The surface covered by this antibody Fv, on a DUF3343 domain-containing protein from Veillonella, consisted of two helical stretches and a short loop following the first. It mixed charged and polar side chains with leucines and isoleucines.

Target sequence: YYKSVRYYGFYCRRKFSEIIMDIVILFTSYYFADKTDKILTKEGLDFKLIPVPTEISDACGLAIRIKPELLTSVQQIMEENRISSSHIYYYEKGKKPILYK

Starting design: VH: EVQLLESGGGLVQPGGSLRLSCAASGLTISGIRMTWVRQAPGKGLEWVSGIGYTSSQIYYADSVKGRFTISRDNSKNTLYLQMNSLRAEDTAVYYCAKPLRPSSSSFYWGQGTLVTVSS VL: DIQMTQSPSSLSASVGDRVTITCRSSQGDSDYLAWYQQKPEKAPQSLIYAASTLESGVPSRFSGSGSGTDFTLTISNLQPEDFATYYCQQYDGGYYTFGGGTKVEIK

Co-folded model of the target and the binder:
């Protein structure tokens, strides 16, 4: 998405690709988080296995953090391997997370 | 119909340079792993270089590291291999390849392009 | 870093024979172990992925097996069209390695 604003003489400055928020994927279990970690590592995909950020939830859990351009590829890999996720967020440290789905 | 078409091969002297291109049609190469594999005449298959799900994830075989550069231009849907400081042992047919499935090691192969490094 | 040892380097067999080709992979990940067939002057063709799963259209006389570091391609009831060179391949974390190849010659 982009900001389309003519505001104080400021024009629309940004396309979707210029807004850099990471994606955080939550899982329904530690089993699926562990399975995803192993598969994405073997695929050579650039990701991080992290604790669920406090901005999203104060519950204990594991999540995957990726760049947004990888989301489609990761979702396809997860679907092929029958991995269940619970929620997916747009994430930036210190800001309110935005639910992707 | 998916097609990978390699080009840019030819005869070059030792120490010379060539750039190979792999034009893809029937698929988009952004967001998938791509690779170059070569085969010297009468020899086996040798993996050369790969590019990952993003164009910043780049991998080389030791035999070509520092001499070859893999890259991808998503706007042209084309994979490249810049080959510098070529040696006689780089003589081979060079294949462009992509995974058959998102989470698979199996390849769909292009037709190949011949590189001959000779005085 | 993947070390691949494929044997034998060549073999001769008659139509109808059962032939076995072996591949040892230092990484030992069957999920990313593949087999290819290459006929003279042609690009390789994928036969088997995930060590044992046949690609679509591959005849059932081909089979793959193995676990740990040892993998096997078996051709039952060898046919004239199976004259080719066969390669195993391992993928791990961005890196690929091929076995040295096995040339199958029909007597």
């Amino acid at each position: 998405y982009y900001k389309s604003v003519r505001y104080y003489g400021f024009y629309c400055r940004r396309k979707f690709s210029e807004i850099i928020m990471d994606i955080v994927i939550l899982f329904t279990s530690y089993y699926f988080a562990d399975k995803t970690d192993k598969i994405l590592t073997k695929e050579g995909l650039d990701f991080k296995l992290i604790p669920v950020p406090t901005e999203i939830s104060d519950a204990c859990g594991l999540a995957i953090r990726i760049k947004p351009e990888l989301l489609t590829s990761v979702q396809q890999i997860m679907e092929e391997n029958r991995i269940s996720s619970s929620h997916i967020y747009y994430y930036e440290k210190g800001k309110k997370p935005i639910l992707y789905k | 119909e998916v097609q990978l078409l390699e080009s840019g091969g030819g005869l070059v002297q030792p120490g010379g340079s060539l750039r190979l291109s792999c034009a893809a049609s029937g698929l988009t190469i952004s967001g998938i792993r791509m690779t170059w594999v070569r085969q010297a005449p009468g020899k086996g298959l040798e993996w050369v270089s790969g590019i990952g799900y993003t164009s910043s994830q780049i991998y080389y075989a030791d035999s070509v590291k520092g001499r070859f550069t893999i890259s991808r231009d998503n706007s042209k849907n084309t994979l490249y291999l810049q080959m510098n400081s070529l040696r006689a042992e780089d003589t081979a047919v060079y294949y462009c390849a992509k995974p058959l499935r998102p989470s698979s090691s199996s390849f769909y192969w292009g037709q190949g392009t011949l590189v001959t490094v000779s005085s | 870093d993947i070390q691949m040892t494929q044997s034998p380097s060549s073999l001769s067999a008659s139509v109808g024979d059962r032939v076995t080709i072996t591949c040892r992979s230092s990484q030992g990940d069957s999920d990313y172990l593949a087999w290819y067939q290459q006929k003279p002057e042609k690009a390789p063709q994928s036969l088997i992925y995930a060590a044992s799963t046949l690609e679509s259209g591959v005849p059932s006389r081909f089979s793959g097996s193995g676990s740990g570091t040892d993998f096997t391609l078996t051709i039952s009831n060898l046919q004239p069209e199976d004259f080719a060179t066969y390669y195993c391949q391992q993928y791990d974390g961005g890196y690929y390695t091929f076995g040295g190849g096995t040339k199958v010659e029909i007597k």

All structures and binding outcomes here were computed, and none was measured. Numbering is sequential along each chain. Each mutant was made from, and compared with, the best design so far, called the reference.

Against the starting design, heavy-chain P102L was predicted to give a better binder. The proline, in CDR-H3, had rested on the target's Q76 alone. Leucine also reached S73 and I77 on that helix, and its backbone hydrogen-bonded to target E80. A longer nonpolar side chain and the backbone NH that proline lacks may both have helped. This mutant became the reference.

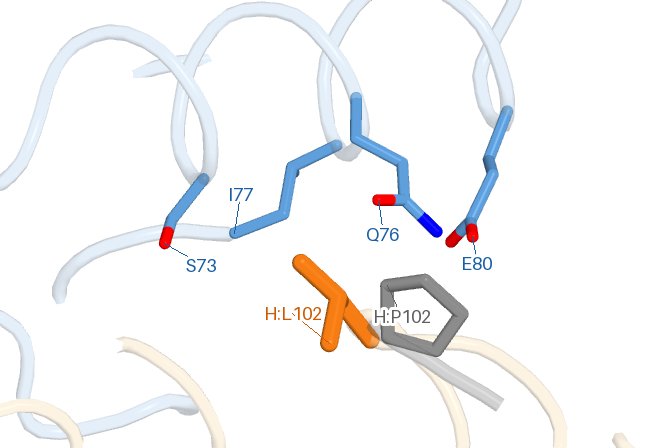
Heavy-chain P102L, with the old side chain gray, the new one orange, and target S73, Q76, I77 and E80 blue. In every panel, a dashed line is a polar contact in that particular model; the text counts only contacts that most of the models share.

Taken alone, heavy-chain Y53N was expected to bind far less tightly than the reference. This CDR-H2 tyrosine had spanned both target helices, hydrogen-bonding to E43 and lying against E43, L45, S73 and I77. The mutant could not be placed reliably on the target, perhaps because asparagine was too small and polar to cover that patch. It was dropped.

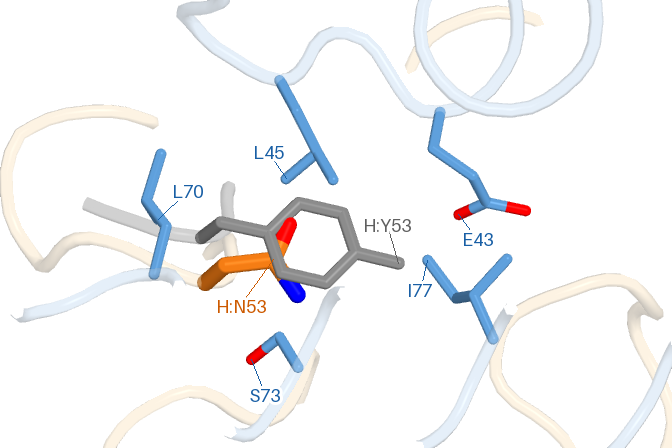
Heavy-chain Y53N with target E43, L45, L70, S73 and I77.

For heavy-chain F107L with light-chain L33F, T53N and G93K, predicted affinity improved greatly over the reference. In CDR-L3, the new lysine kept glycine's backbone-to-backbone hydrogen bond with target K42 and added packing against target T41 and K42. The other three positions, in CDR-H3, L1 and L2, made no consistent target contact before or after, and heavy-chain S103 lost its backbone bond to target E80. The lysine's packing or indirect changes in loop shape could have contributed, but no mutation was isolated. All four were carried forward.

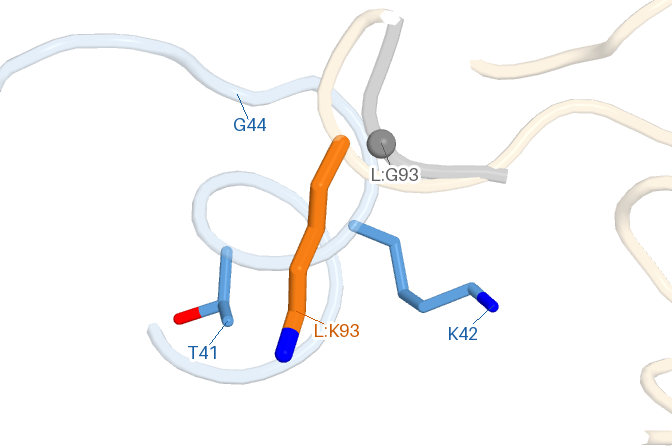
Light-chain G93K with target T41, K42 and G44.

The mutant combining heavy-chain L102F, S103I and S104I with light-chain Y91L was modelled as binding far more weakly than the reference. Light-chain Y91 had pressed against target E43 and bonded to its backbone, while heavy-chain S103 had bonded to target N81. Nonpolar replacements could not supply those side-chain hydrogen bonds, but without a dependable model of the complex the cause stayed uncertain. None was kept.

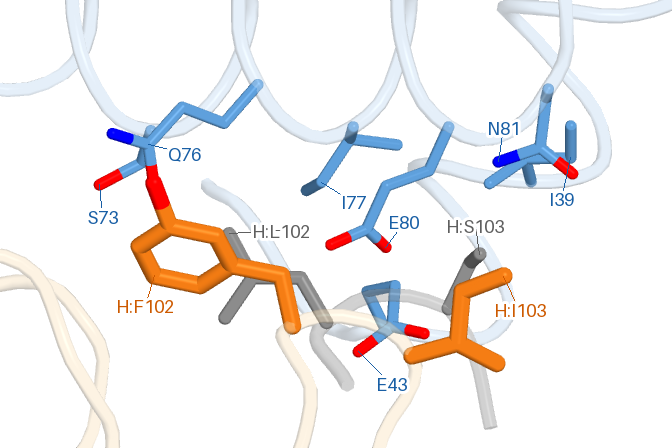
Heavy-chain L102F and S103I with target I39, E43, S73, Q76, I77, E80 and N81.

Against the reference, heavy-chain R33K, Y53P, Q57D and L102F were predicted to give a much poorer binder. Lysine preserved the salt bridge to target E43, and phenylalanine kept leucine's contacts. The main losses lay in CDR-H2, where proline touched only target L45 and aspartate gave up glutamine's bond to the backbone of target G44. Heavy-chain S103 also lost its bond to target N81. The set was rejected.

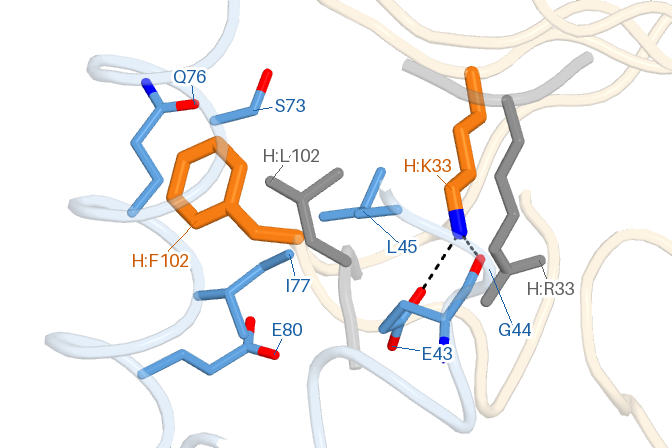
Heavy-chain L102F and R33K with target E43, G44, L45, S73, Q76, I77 and E80.

Taken together, heavy-chain L100I, L102P and L107F with light-chain K93G were expected to loosen binding greatly. Three were reversions, two of them removing side chains that had packed against the target, at Q76 and I77 and at T41 and K42. Heavy-chain L100 had made no lasting contact. No trustworthy complex emerged, and the reference stood.

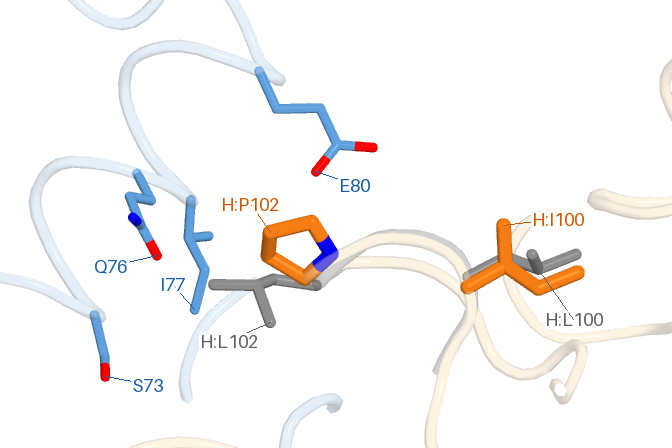
Heavy-chain L102P and L100I with target S73, Q76, I77 and E80.

For heavy-chain Y53E, computed affinity fell far below that of the reference. Glutamate retained only the packing against target L45 and put a negative charge beside target E43, tyrosine's former hydrogen-bond partner. Repulsion and lost coverage probably outweighed a regained backbone bond from heavy-chain S103 to target E80. Tyrosine stayed.

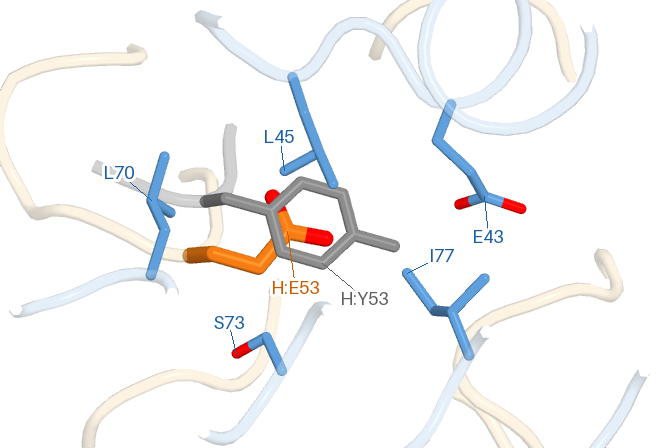
Heavy-chain Y53E with target E43, L45, L70, S73 and I77.

The heavy-chain R33Y mutant was modelled as binding much more weakly than the reference. This CDR-H1 arginine had formed a salt bridge with target E43, which a neutral tyrosine could not reproduce. That was the likely cost, although the mutant's position on the target was unresolved. Arginine was retained.

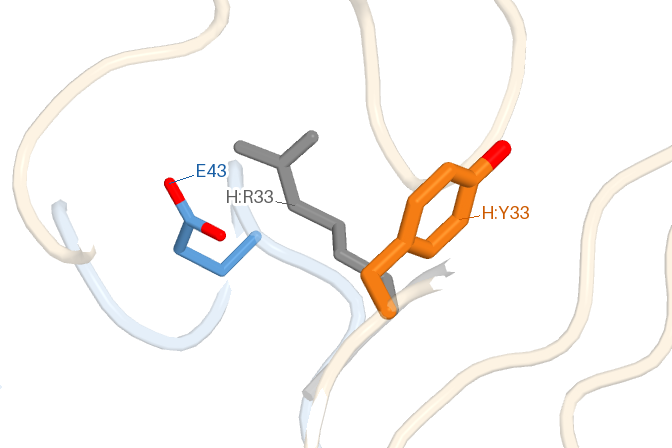
Heavy-chain R33Y, laid onto the reference's pose, with target E43.

Against the reference, light-chain Y32R was predicted to give a far poorer binder. The CDR-L1 tyrosine had lain across target K42 and E43 and hydrogen-bonded to the latter. Arginine still touched K42 and formed a salt bridge with E43, but its neighbours suffered: light-chain D92 lost its salt bridge to target K42, and light-chain D29 and K93 lost packing against target K42 and T41, respectively. The extra positive charge may have disturbed this network, and it was not kept.

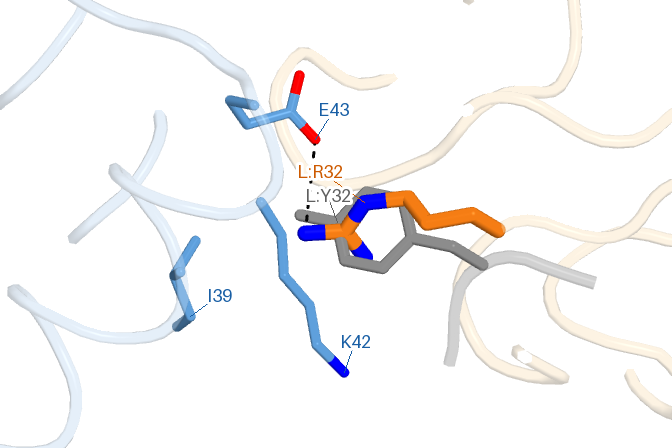
Light-chain Y32R with target I39, K42 and E43.

Taken alone, light-chain Y32L was expected to bind far less tightly than the reference. Leucine stayed against target K42 but lost both contacts with target E43, and a salt bridge to K42 passed from light-chain D92 to light-chain D31. Neither charge nor nonpolar bulk had replaced tyrosine, suggesting that the site suited a ring bearing a hydrogen-bonding group. The reference stood.

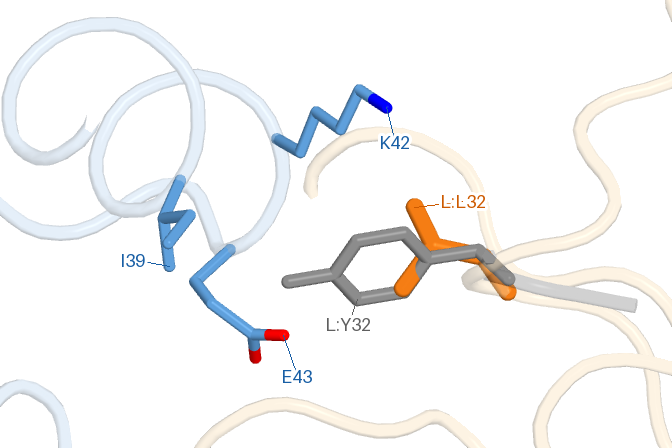
Light-chain Y32L with target I39, K42 and E43.

For heavy-chain Y53W, L102I and S104I with light-chain D92T, predicted affinity diminished sharply. Threonine removed a charge that had paired with target K42, and tryptophan may have fitted poorly where tyrosine had spanned the helices. The complex was too uncertain to separate these explanations, and the set was discarded.

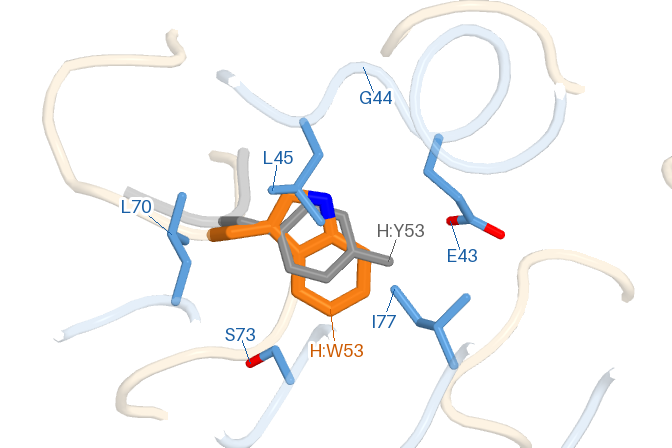
Heavy-chain Y53W with target E43, G44, L45, L70, S73 and I77.

The mutant carrying heavy-chain G31S and Y59F with light-chain Y91W and K93Y was modelled as binding about as well as the reference. Serine added a hydrogen bond to the backbone of target E69, while phenylalanine lost a glancing contact with target G44. Tryptophan covered target K42 and E43 without the bond to E43's backbone, and the new tyrosine traded lysine's contacts for packing against target G44. With further gains at target E80 and packing losses elsewhere, the changes apparently cancelled. None was adopted.

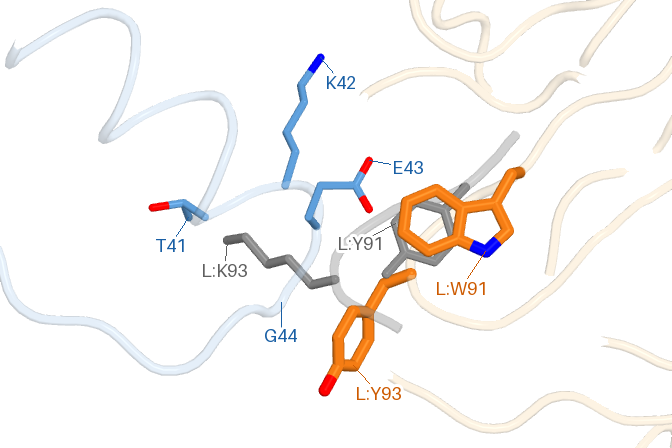
Light-chain K93Y and Y91W with target T41, K42, E43 and G44.

Against the reference, heavy-chain R33P, Y53K and S103D with light-chain Y91R were predicted to give a much poorer binder. Three partners of target E43 were replaced at once, and an acid was introduced near target E80. The new positive charges apparently did not compensate, though no reliable binding geometry was available to show why. The reference was unchanged.

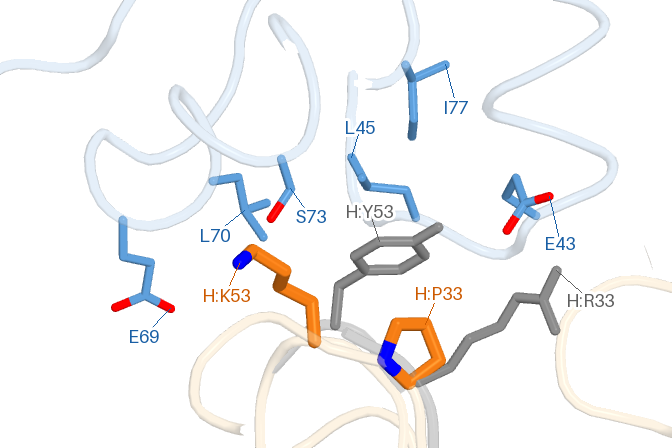
Heavy-chain Y53K and R33P, laid onto the reference's pose, with target E43, L45, E69, L70, S73 and I77.

Taken together, heavy-chain Q57H and S103Y with light-chain Y32F and Y91K were expected to weaken binding greatly. All four original side chains had made hydrogen bonds, to target G44, N81 or E43. Disrupting several together was a plausible cause, but the new contacts could not be established. These mutations were dropped.

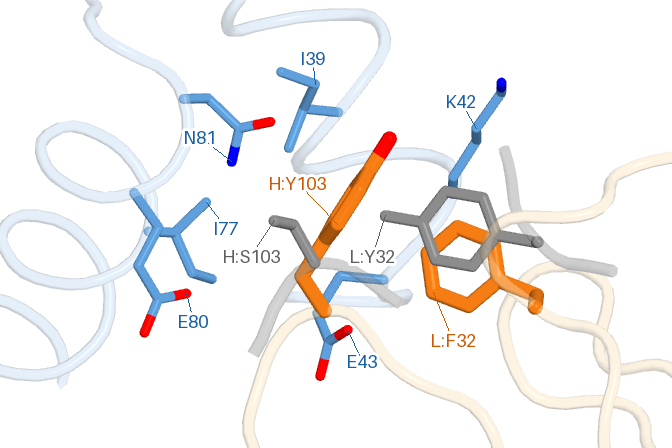
Heavy-chain S103Y and light-chain Y32F with target I39, K42, E43, I77, E80 and N81.

For light-chain Y91W, computed affinity stayed near that of the reference. In CDR-L3, tryptophan kept the packing against target E43 but not the bond to its backbone, suggesting that this bond was dispensable when a ring remained. Elsewhere, new contacts with target E80 and K42 accompanied lost packing at target I77, L70 and K42. Tyrosine was retained.

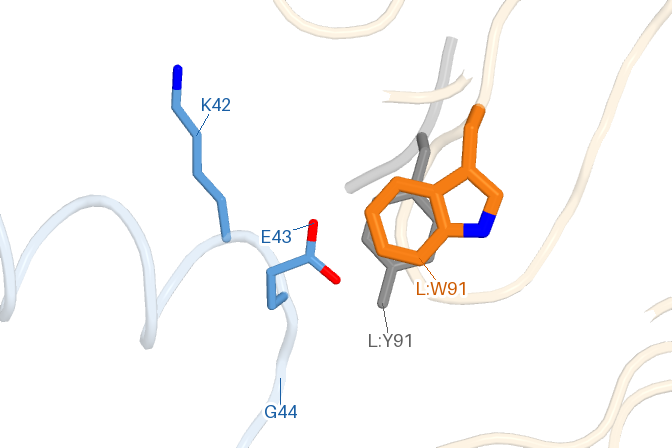
Light-chain Y91W with target K42, E43 and G44.

The heavy-chain R101S mutant and the reference were modelled as binding about equally. This CDR-H3 arginine had only grazed target E80, whereas serine hydrogen-bonded to it. Heavy-chain S103 gained packing against target I77 and a backbone bond to E80, but heavy-chain Y53 lost its packing against target E43, perhaps offsetting those gains. The mutation was not carried forward.

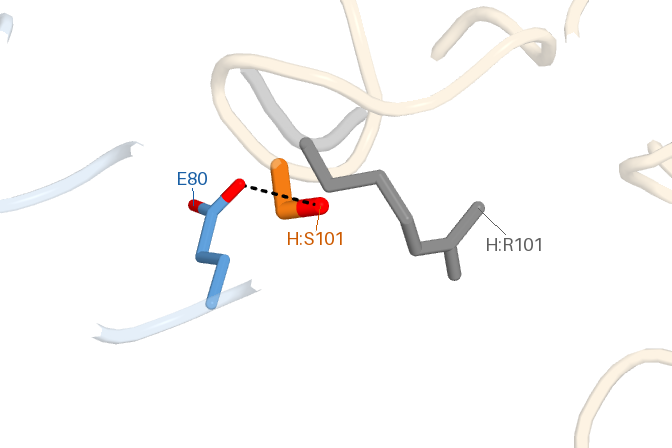
Heavy-chain R101S with target E80.

Against the reference, heavy-chain R101F was predicted to give a better binder. Phenylalanine settled against target E80, plausibly along the nonpolar stem of that glutamate. Heavy-chain S103 gained the same two contacts as in the serine mutant, this time at no cost to heavy-chain Y53. This mutant became the reference.

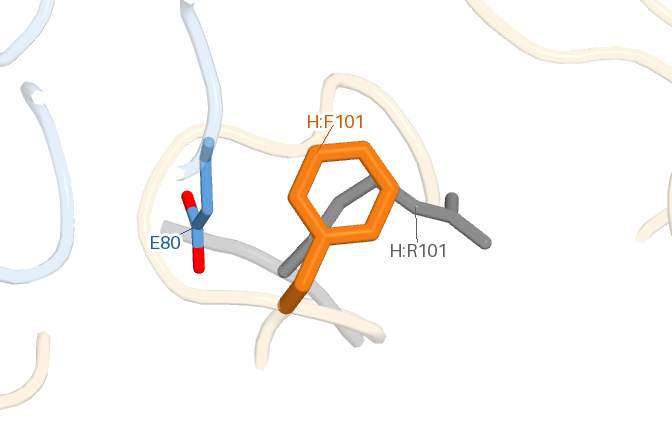
Heavy-chain R101F with target E80.

The best design overall carried heavy-chain R101F, P102L and F107L with light-chain L33F, T53N and G93K. It was predicted to bind far better than the starting design, and its interface was modelled with confidence.

Final design: VH: EVQLLESGGGLVQPGGSLRLSCAASGLTISGIRMTWVRQAPGKGLEWVSGIGYTSSQIYYADSVKGRFTISRDNSKNTLYLQMNSLRAEDTAVYYCAKPLFLSSSSLYWGQGTLVTVSS VL: DIQMTQSPSSLSASVGDRVTITCRSSQGDSDYFAWYQQKPEKAPQSLIYAASNLESGVPSRFSGSGSGTDFTLTISNLQPEDFATYYCQQYDKGYYTFGGGTKVEIK

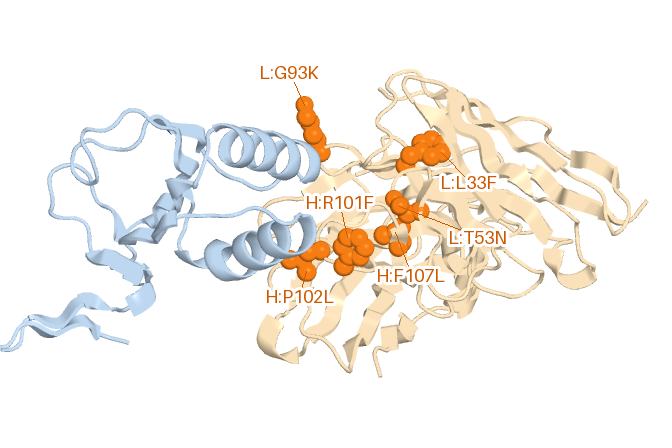
The final complex, with the target pale blue, the binder pale orange, and side chains that differ from the start as orange spheres.

The predictions favored a binder that surrounded target E43 with a positive charge at heavy-chain 33, tyrosines at heavy-chain 53 and light-chain 32, and an aromatic ring, tyrosine or tryptophan, at light-chain 91. In the best design, light-chain D29 and D92 paired with target K42 and light-chain K93 packed alongside, although none of these was tested alone. Along the target helix from S73 to N81, the predictions favored nonpolar packing from phenylalanine at heavy-chain 101 and leucine at heavy-chain 102, beside a small hydrogen-bonding serine at heavy-chain 103. They argued against exchanging heavy-chain Y53 or light-chain Y32 for smaller or charged residues, removing the charge at heavy-chain 33, placing an acid beside target E43, or replacing several hydrogen-bonding side chains at once.